A binder for this site on the target, a DUF4440 domain-containing protein, has to cover leucines and aromatic rings that lie among charged side chains and glycine-bearing loops. Burying nonpolar surface pays, but burying a polar group without a partner costs. Nothing here comes from a binding measurement: every structure and outcome is computed.

Target sequence: MTDGDEGSVSDRPEIDTEVEAVVDRFFTAFTDGAEHTEAILTEVLLPEAVIVSAAGGLTVYDVRAFTEPRVALLRSGTLAGFREWRTEGRTGLFGDVAQHWRSYAKAWTQDGVERHGAGTKSLQLVRTSAGWRISAVLWDDERA

Starting binder, a nanobody: EVQLVESGGGLVQAGGSLRLSCVASGIGSSLYAVAWYRQPPGNERDWVATITPVATSYADSVKGRFTVSRDNAKNTLYLQMNSLEPEDTATYYCWDFYEDIWGQGTLVTVSS

The predicted pose of the binder on its target:
């Protein structure tokens, strides 16, 4: 299957940038204060998105169950100094679907001691009339 | 390795009380930003309460009946549950935001 594929299936920098921007907004949703977190997550996640953590055993969240406790933490102001950022990653695109594999690092302060962690997220995305949206997020954290 | 262990569950009559404990162990463990969740039989985990160094918050279904507290010297989180109802029957879990780890849970059964 080679006819017509070079123009229709080639990764375009603008489309990669759009998918990467959605992923970036997901990662940074927790840095702009609690009043922005819910709005950002609603924008970047499909309402029916499935969110799965393997970090401490298997937990399956819907969007609300994932979002509510994290927004509550942010409203308390206790996550000052918490940061999470992307490290290595790649995006696969085909038409209106994408997958994104992303390593990340995180840092925070507990009792005056800086702590660090890392992990990897697997994200699935779909293009909608309103733009790219995340349909699934799975992750695990590195063990010490 | 950081670990969380819940205890204090059991069988209690409606209107009764229980206190659950969540003990953190392991190098670097700290119960700074933690939450209680519960999983009723055959259902998904539901948020119950969150505690941080500066604030607490509660699900509407437990406000006024449940109180979360922390003893930093013992590295222990508590959930005091009063005026228990049959719909409070669940396995209760604690969750640490920073480490993103869960305990194994403790079963609470509230009978009519």
């Amino acid at each position: 299957m080679t006819d017509g594929d070079e123009g229709s299936v080639s990764d375009r920098p603008e489309i990669d940038t759009e998918v990467e921007a959605v992923v970036d907004r997901f990662f940074t949703a927790f840095t702009d204060g609690a009043e922005h977190t819910e709005a950002i997550l609603t924008e970047v996640l499909l309402p029916e998105a499935v969110i799965v953590s393997a970090a401490g055993g298997l937990t399956v969240y819907d969007v609300r169950a994932f979002t509510e406790p994290r927004v509550a933490l942010l409203r308390s102001g206790t996550l000052a100094g918490f940061r999470e950022w992307r490290t290595e990653g790649r995006t696969g695109l085909f038409g209106d679907v994408a997958q994104h594999w992303r390593s990340y690092a995180k840092a925070w302060t507990q009792d005056g001691v800086e702590r660090h962690g890392a992990g990897t997220k697997s994200l699935q995305l779909v293009r909608t009339s309103a733009g790219w949206r995340i349909s699934a997020v799975l992750w695990d954290d590195e063990r010490a | 390795e950081v670990q969380l262990v819940e205890s204090g569950g059991g069988l209690v009559q409606a209107g009764g009380s229980l206190r659950l404990s969540c003990v953190a162990s392991g190098i670097g463990s700290s119960l700074y930003a933690v939450a209680w969740y519960r999983q009723p039989p055959g259902n998904e985990r539901d948020w119950v309460a969150t505690i941080t160094p500066v604030a607490t918050s509660y699900a509407d279904s437990v406000k006024g009946r449940f109180t979360v507290s922390r003893d930093n010297a013992k590295n222990t989180l508590y959930l005091q549950m009063n005026s228990l109802e049959p719909e409070d029957t669940a396995t209760y879990y604690c969750w640490d935001f920073y480490e993103d780890i869960w305990g194994q849970g403790t079963l609470v059964t509230v009978s009519s």

Residues are numbered sequentially along each chain, not by an antibody scheme. Each candidate is made from, and compared with, the best design so far, called the template. Substitutions are always in the binder.

Problem. In CDR3, Y98 rests on target L79, F82 and W108 and hydrogen-bonds to T78 and K106, while I101 touches target G56. Is Y98->L with I101->H predicted to be favourable or unfavourable for binding?

Solution. Strongly favourable; this becomes the template. L98 keeps target F82 and W108, and H101 hydrogen-bonds to the target's G56 backbone. The pose shifts, and binder Y32 gains target L79 and a bond to the A80 backbone. The smaller leucine may make room for Y32, though either substitution could contribute.

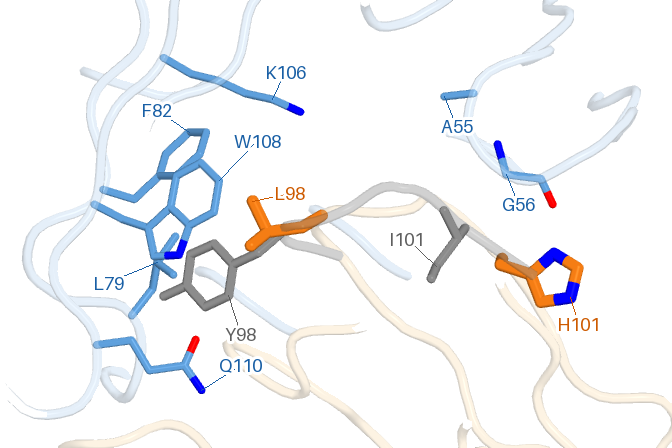
Y98->L and I101->H near target G56, F82 and W108, with old side chains gray, new ones orange and target residues blue. The close-ups each come from a single predicted structure, whose polar contacts are dashed; a bond that most other predictions lack is treated as absent in the text.

Problem. L98 lies against target F82 and W108. Good or bad for predicted binding: L98->Y?

Solution. Bad. Tyrosine recovers target L79 and K106, but binder Y32 loses L79 and its A80 bond. The two rings probably compete for space, so leucine earns some credit for the earlier gain.

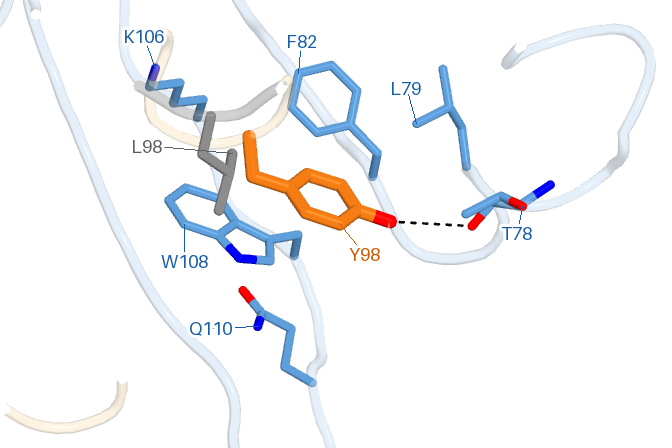
L98->Y beside target L79, F82, K106 and W108.

Problem. A33, in CDR1, only grazes target L73 and L79. Is A33->W expected to harm binding?

Solution. No, it looks neutral, and the template stays. Tryptophan covers target L73, L79, F82 and W108 and bonds to the T78 backbone. However, binder Y32 loses L79 and A80, and binder T52 its T78 bond, so gains and losses seem to cancel.

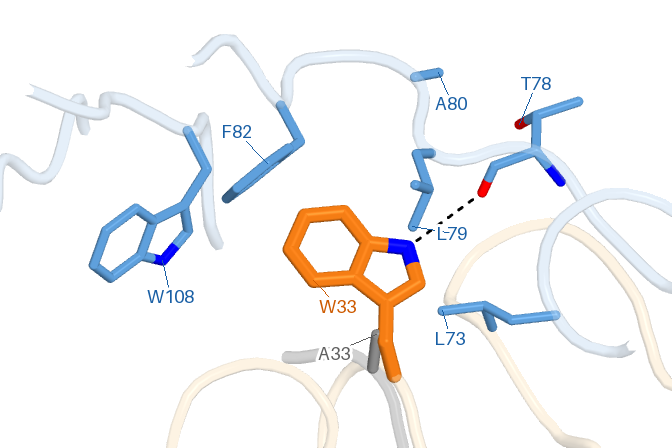
A33->W among target L73, L79, F82 and W108.

Problem. L98 touches target F82 and W108, and its neighbour E99 shares a backbone-to-backbone hydrogen bond with target G56. Going by the prediction, would I regret ordering L98->Y with E99->D?

Solution. Probably; modelled binding gets much worse. Tyrosine again takes target L79 from binder Y32, and D99 loses the G56 bond. The drop exceeds that for L98->Y alone, suggesting that the shorter acid adds a cost.

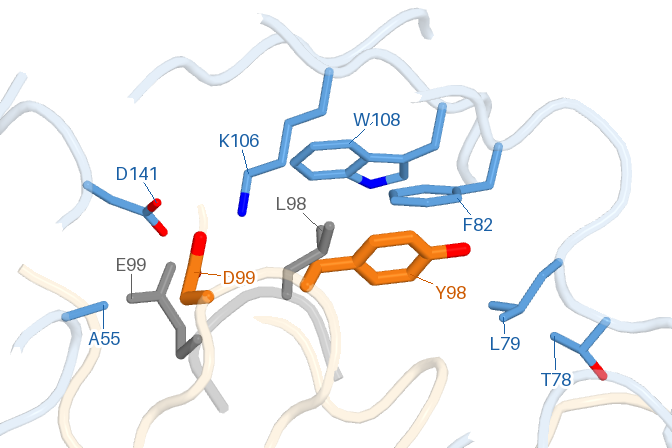
L98->Y and E99->D near target A55, F82, W108 and D141.

Problem. V34, in CDR1, has no lasting contact with the target. If the template acquires V34->A, which way does predicted binding move?

Solution. Downward, most likely. Alanine makes no steady contact either, yet binder E99 loses its bond to target G56, and binder W47 leaves target S76. Valine may support the binding loops from within the fold.

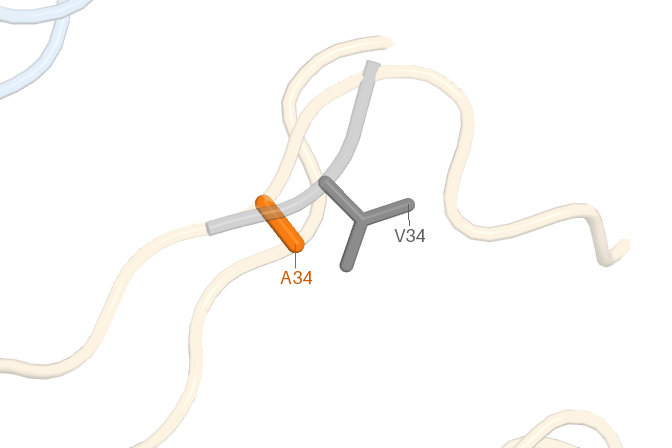
V34->A, with no target residue close enough to draw.

Problem. T50, in CDR2, brushes target L73, S76 and T78, while W95, in CDR3, lies on target P69, R70 and L73. In your opinion, does T50->Y with W95->Q push predicted affinity up or down?

Solution. Far down, and no reliable pose emerges. Glutamine may cover the helix poorly, or tyrosine may crowd it; the two effects cannot be separated.

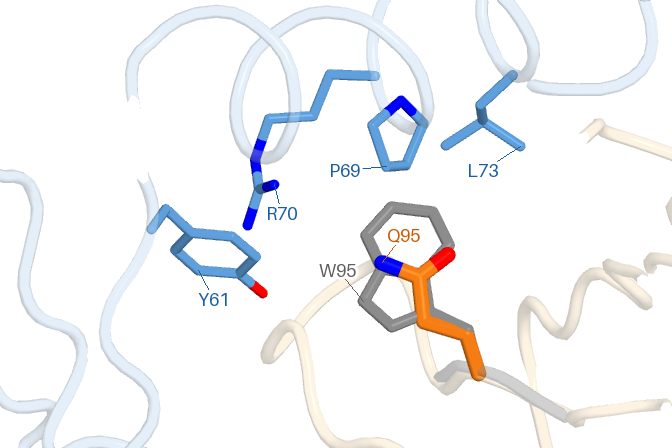
W95->Q, laid onto the template's pose, near target P69, R70 and L73.

Problem. Y32, in CDR1, contacts target L79, W108 and Q110 and bonds to the A80 backbone. State whether Y32->E is favourable or unfavourable for predicted binding.

Solution. Very unfavourable. The pose shifts, and glutamate keeps only target Q110 while sitting near the negative D111. Lost ring packing and charge repulsion probably both count.

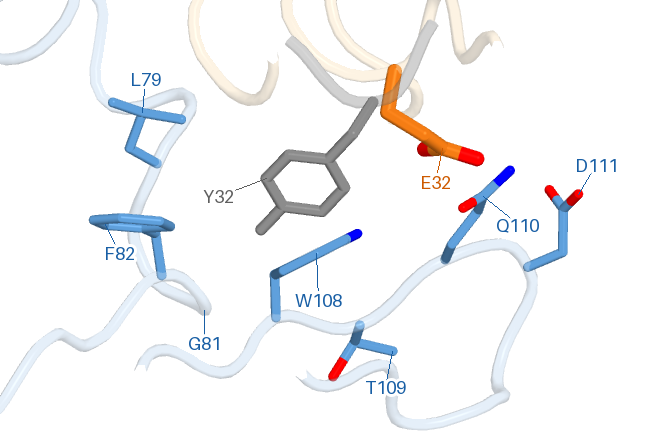
Y32->E near target L79, W108, Q110 and D111.

Problem. In CDR3, F97 sits on target L73 and F82. D100 forms a salt bridge with target R70, hydrogen-bonds to S53 and Y61, and touches W139. Good or bad for modelled binding: F97->W with D100->Y?

Solution. Very bad, with no trustworthy pose. Both side chains grow, and the charge pairing with target R70 disappears; either change could be responsible.

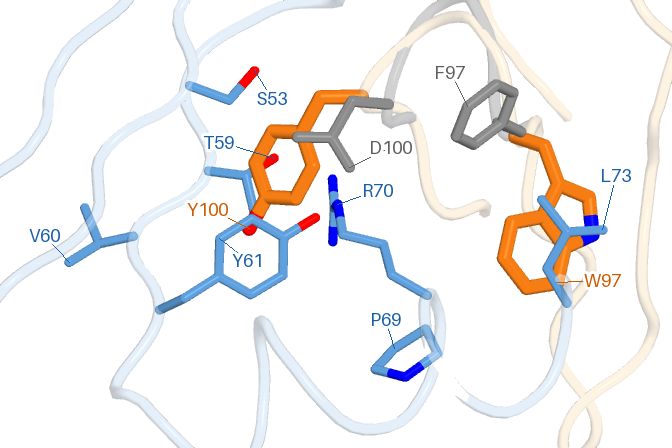
F97->W and D100->Y, laid onto the template's pose, near target S53, Y61, R70 and L73.

Problem. Consider F97 alone, against target L73 and F82. Is F97->R predicted to be deleterious to binding?

Solution. Yes, severely, and the binder cannot be placed with confidence. A positive charge presumably suits this nonpolar patch poorly.

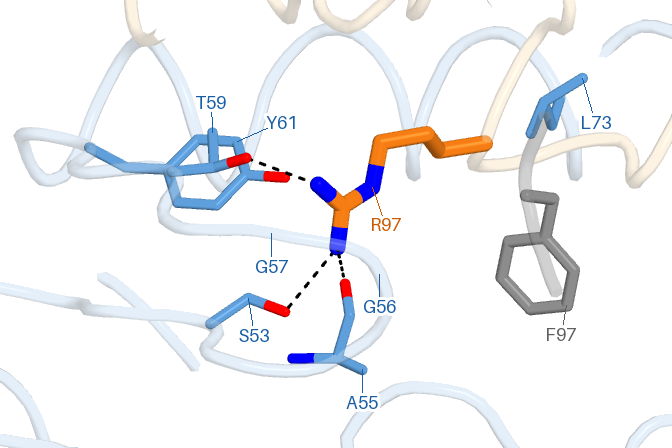
F97->R with target S53, G56, Y61 and L73.

Problem. T56, in CDR2, scarcely reaches target T78, and D100 engages target S53, Y61, R70 and W139. Is T56->Y with D100->A an order I'd regret, as far as predicted binding goes?

Solution. Probably; it is far worse, and its pose is uncertain. Alanine can supply neither the salt bridge nor the side-chain hydrogen bonds, a plausible cause, although T56->Y may share the blame.

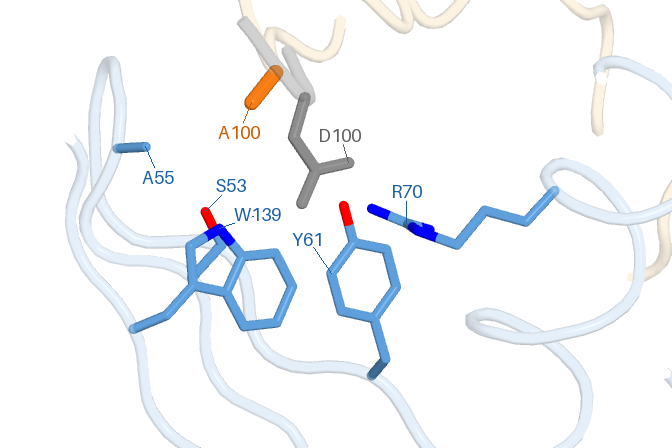
D100->A near target S53, Y61, R70 and W139.

Problem. E99 bonds to target G56 through its backbone. Supposing the template acquires E99->M, where does computed binding go?

Solution. Sharply downward, most likely. The pose shifts, and methionine merely skims target A55 and G56. Aspartate also lost the backbone bond, so glutamate may help position the loop, though the contacts do not show how.

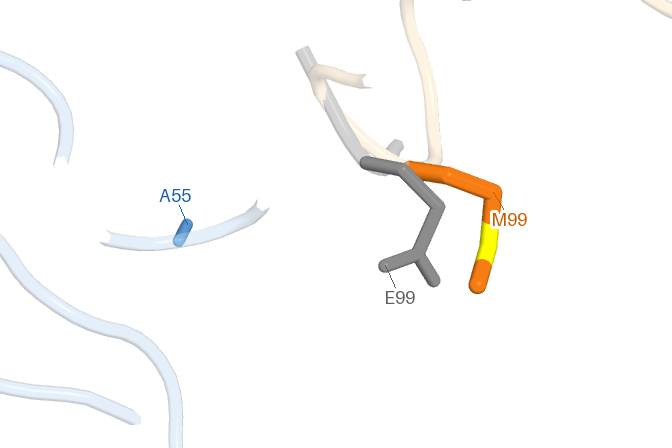
E99->M beside target A55.

Problem. T52, in CDR2, touches target T78 and hydrogen-bonds to its backbone. Would you expect T52->V to push affinity up or down?

Solution. Up, in the prediction, making this the new template. Valine gives up the bond and settles against target L73, G77 and L79, while binder Y32 gains target F82. Swapping a hydroxyl for a methyl apparently suits these leucines without adding bulk.

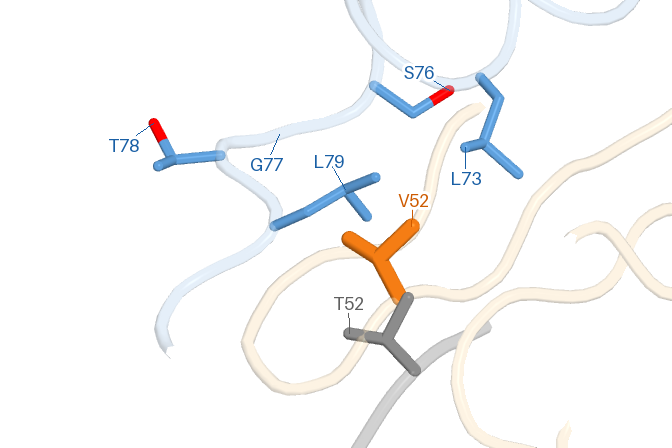
T52->V among target L73, G77, T78 and L79.

Problem. In this template, L98 touches target F82 and W108, and its backbone bonds to K106. Is L98->Y favourable or unfavourable for modelled binding here?

Solution. Strongly unfavourable. Tyrosine adds target L79, but binder V52 loses that residue, and binder Y32 loses F82 and W108. Crowding is again the likely reason.

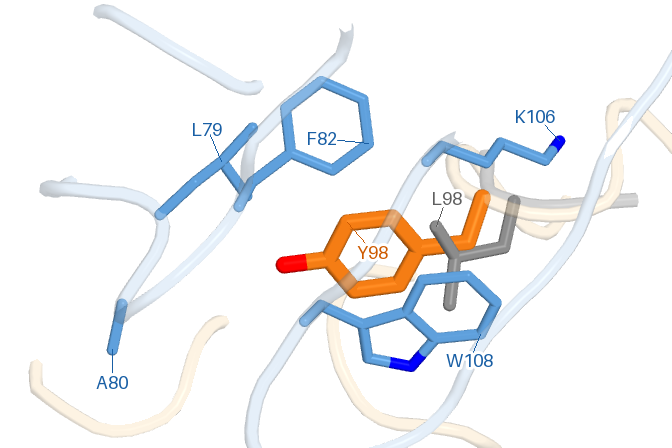
L98->Y near target L79, F82, K106 and W108.

Problem. A33 now rests on target L73, and S57, in CDR2, hydrogen-bonds to target S76. Good or bad for predicted binding: A33->W with S57->N?

Solution. Bad. Asparagine bonds to the target's S76 backbone, and tryptophan spreads over L73, L79, F82 and W108. Binder Y32 loses target A80 and F82, and binder V52 loses L79, which suggests crowding, although this pair cannot assign blame.

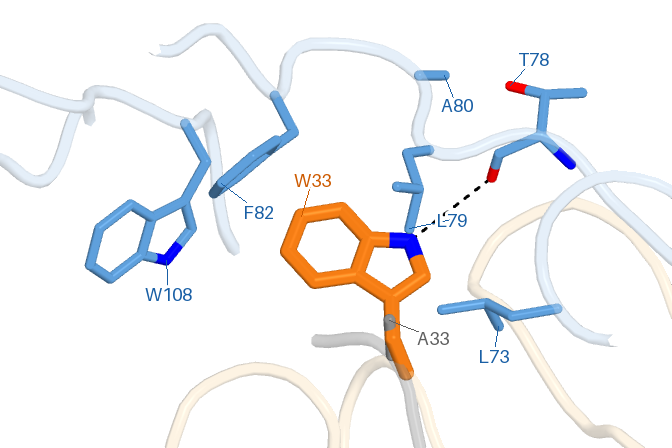
A33->W with target L73, T78, L79 and F82.

Problem. In CDR1, S29 just reaches target R115, and A33 contacts target L73. Is S29->A with A33->W expected to damage binding?

Solution. Yes, greatly. A29 only grazes target Q110. Tryptophan fills the same patch as before, with the same losses for binder Y32 and V52.

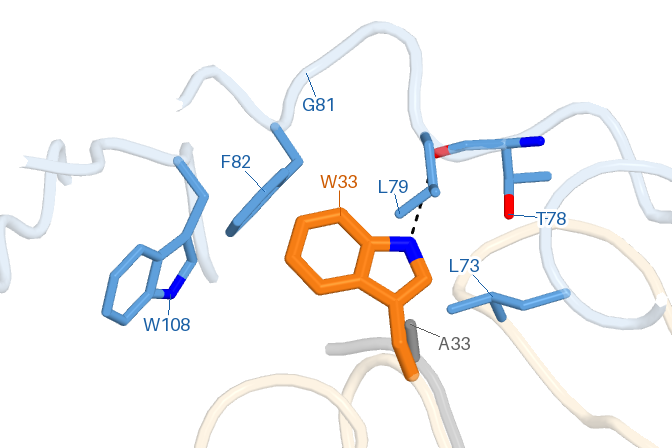
A33->W beside target L73, L79, F82 and W108.

Problem. A33 is again the starting point, resting on target L73. Judging by predicted binding, would I regret ordering A33->W alone?

Solution. Probably; it gets worse. Tryptophan makes its usual contacts, but binder Y32 loses target A80 and F82, and binder V52 loses L73. Neutral earlier, the large ring now seems to disturb better packing. The steeper fall with S29->A suggests a cost of losing that serine, which its sparse contacts do not explain.

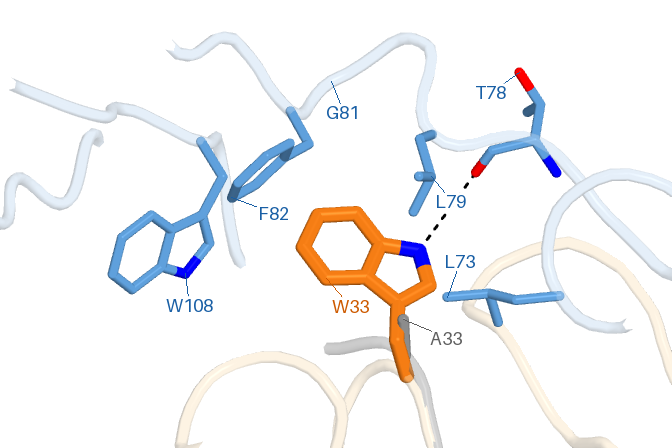
A33->W near target L73, T78, F82 and W108.

Problem. A33 touches target L73, while L98 contacts target F82, W108 and K106. If the template takes both A33->W and L98->Y, which direction does predicted binding move?

Solution. Far downward, with no dependable pose. Separately, each ring reaches target L79, F82 and W108, so together they probably overfill that space.

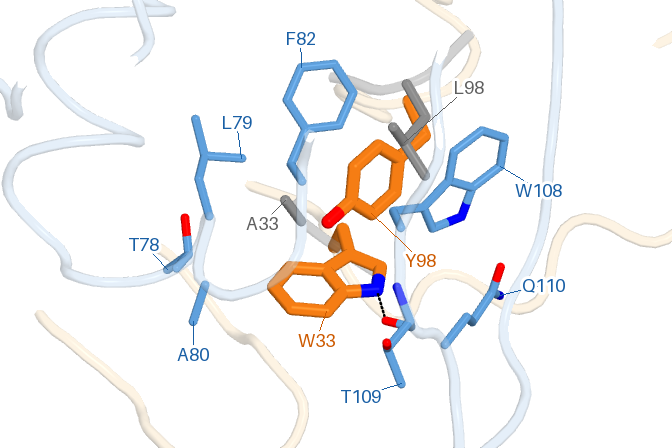
A33->W and L98->Y near target L79, F82 and W108.

Problem. S57 touches target S76 and hydrogen-bonds to it. What is your view: does S57->A push computed affinity up or down?

Solution. Neither, it seems, so the template stays. Alanine keeps the contact, and binder T50 picks up a hydrogen bond to target S76, perhaps compensating for the lost one.

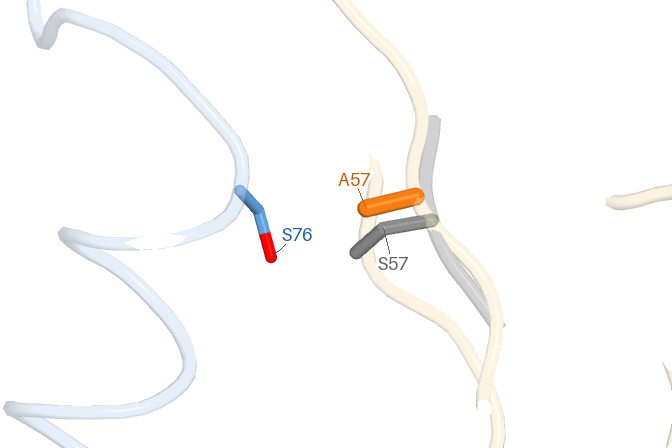
S57->A beside target S76.

The best design carries Y98->L, I101->H and T52->V. It is predicted to bind far better than the start, though its modelled interface is only moderately certain.

Final sequence: EVQLVESGGGLVQAGGSLRLSCVASGIGSSLYAVAWYRQPPGNERDWVATIVPVATSYADSVKGRFTVSRDNAKNTLYLQMNSLEPEDTATYYCWDFLEDHWGQGTLVTVSS

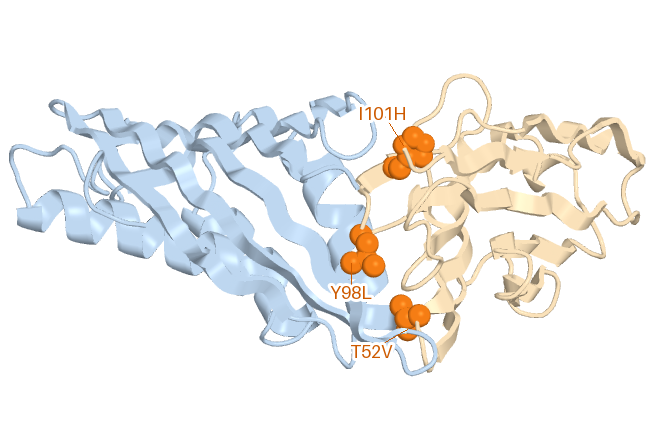
The whole final complex, with the target pale blue, the binder pale orange and the changed side chains as orange spheres.

Against this target, the predictions favour closely fitted nonpolar side chains on L73, L79, F82 and W108. The binder supplies these with aromatics at Y32 and F97, modest aliphatics at V52 and L98, and a small A33. Binder W95 covers the target helix at P69, R70 and L73, and is best kept along with the small T50.

On the polar side, they favour an acid at binder D100, facing target R70, S53 and Y61, with binder E99 and H101 bonding to the target's G56 backbone. The support for W95, T50, D100 and H101 comes only from paired substitutions. Binder V34 is worth keeping despite lacking steady contact, while position 57 accepts serine or alanine.

The predictions argue against glutamate at binder position 32, arginine at 97, aspartate or methionine at 99, and large rings at 33 or 98, whose new contacts come at their neighbours' expense.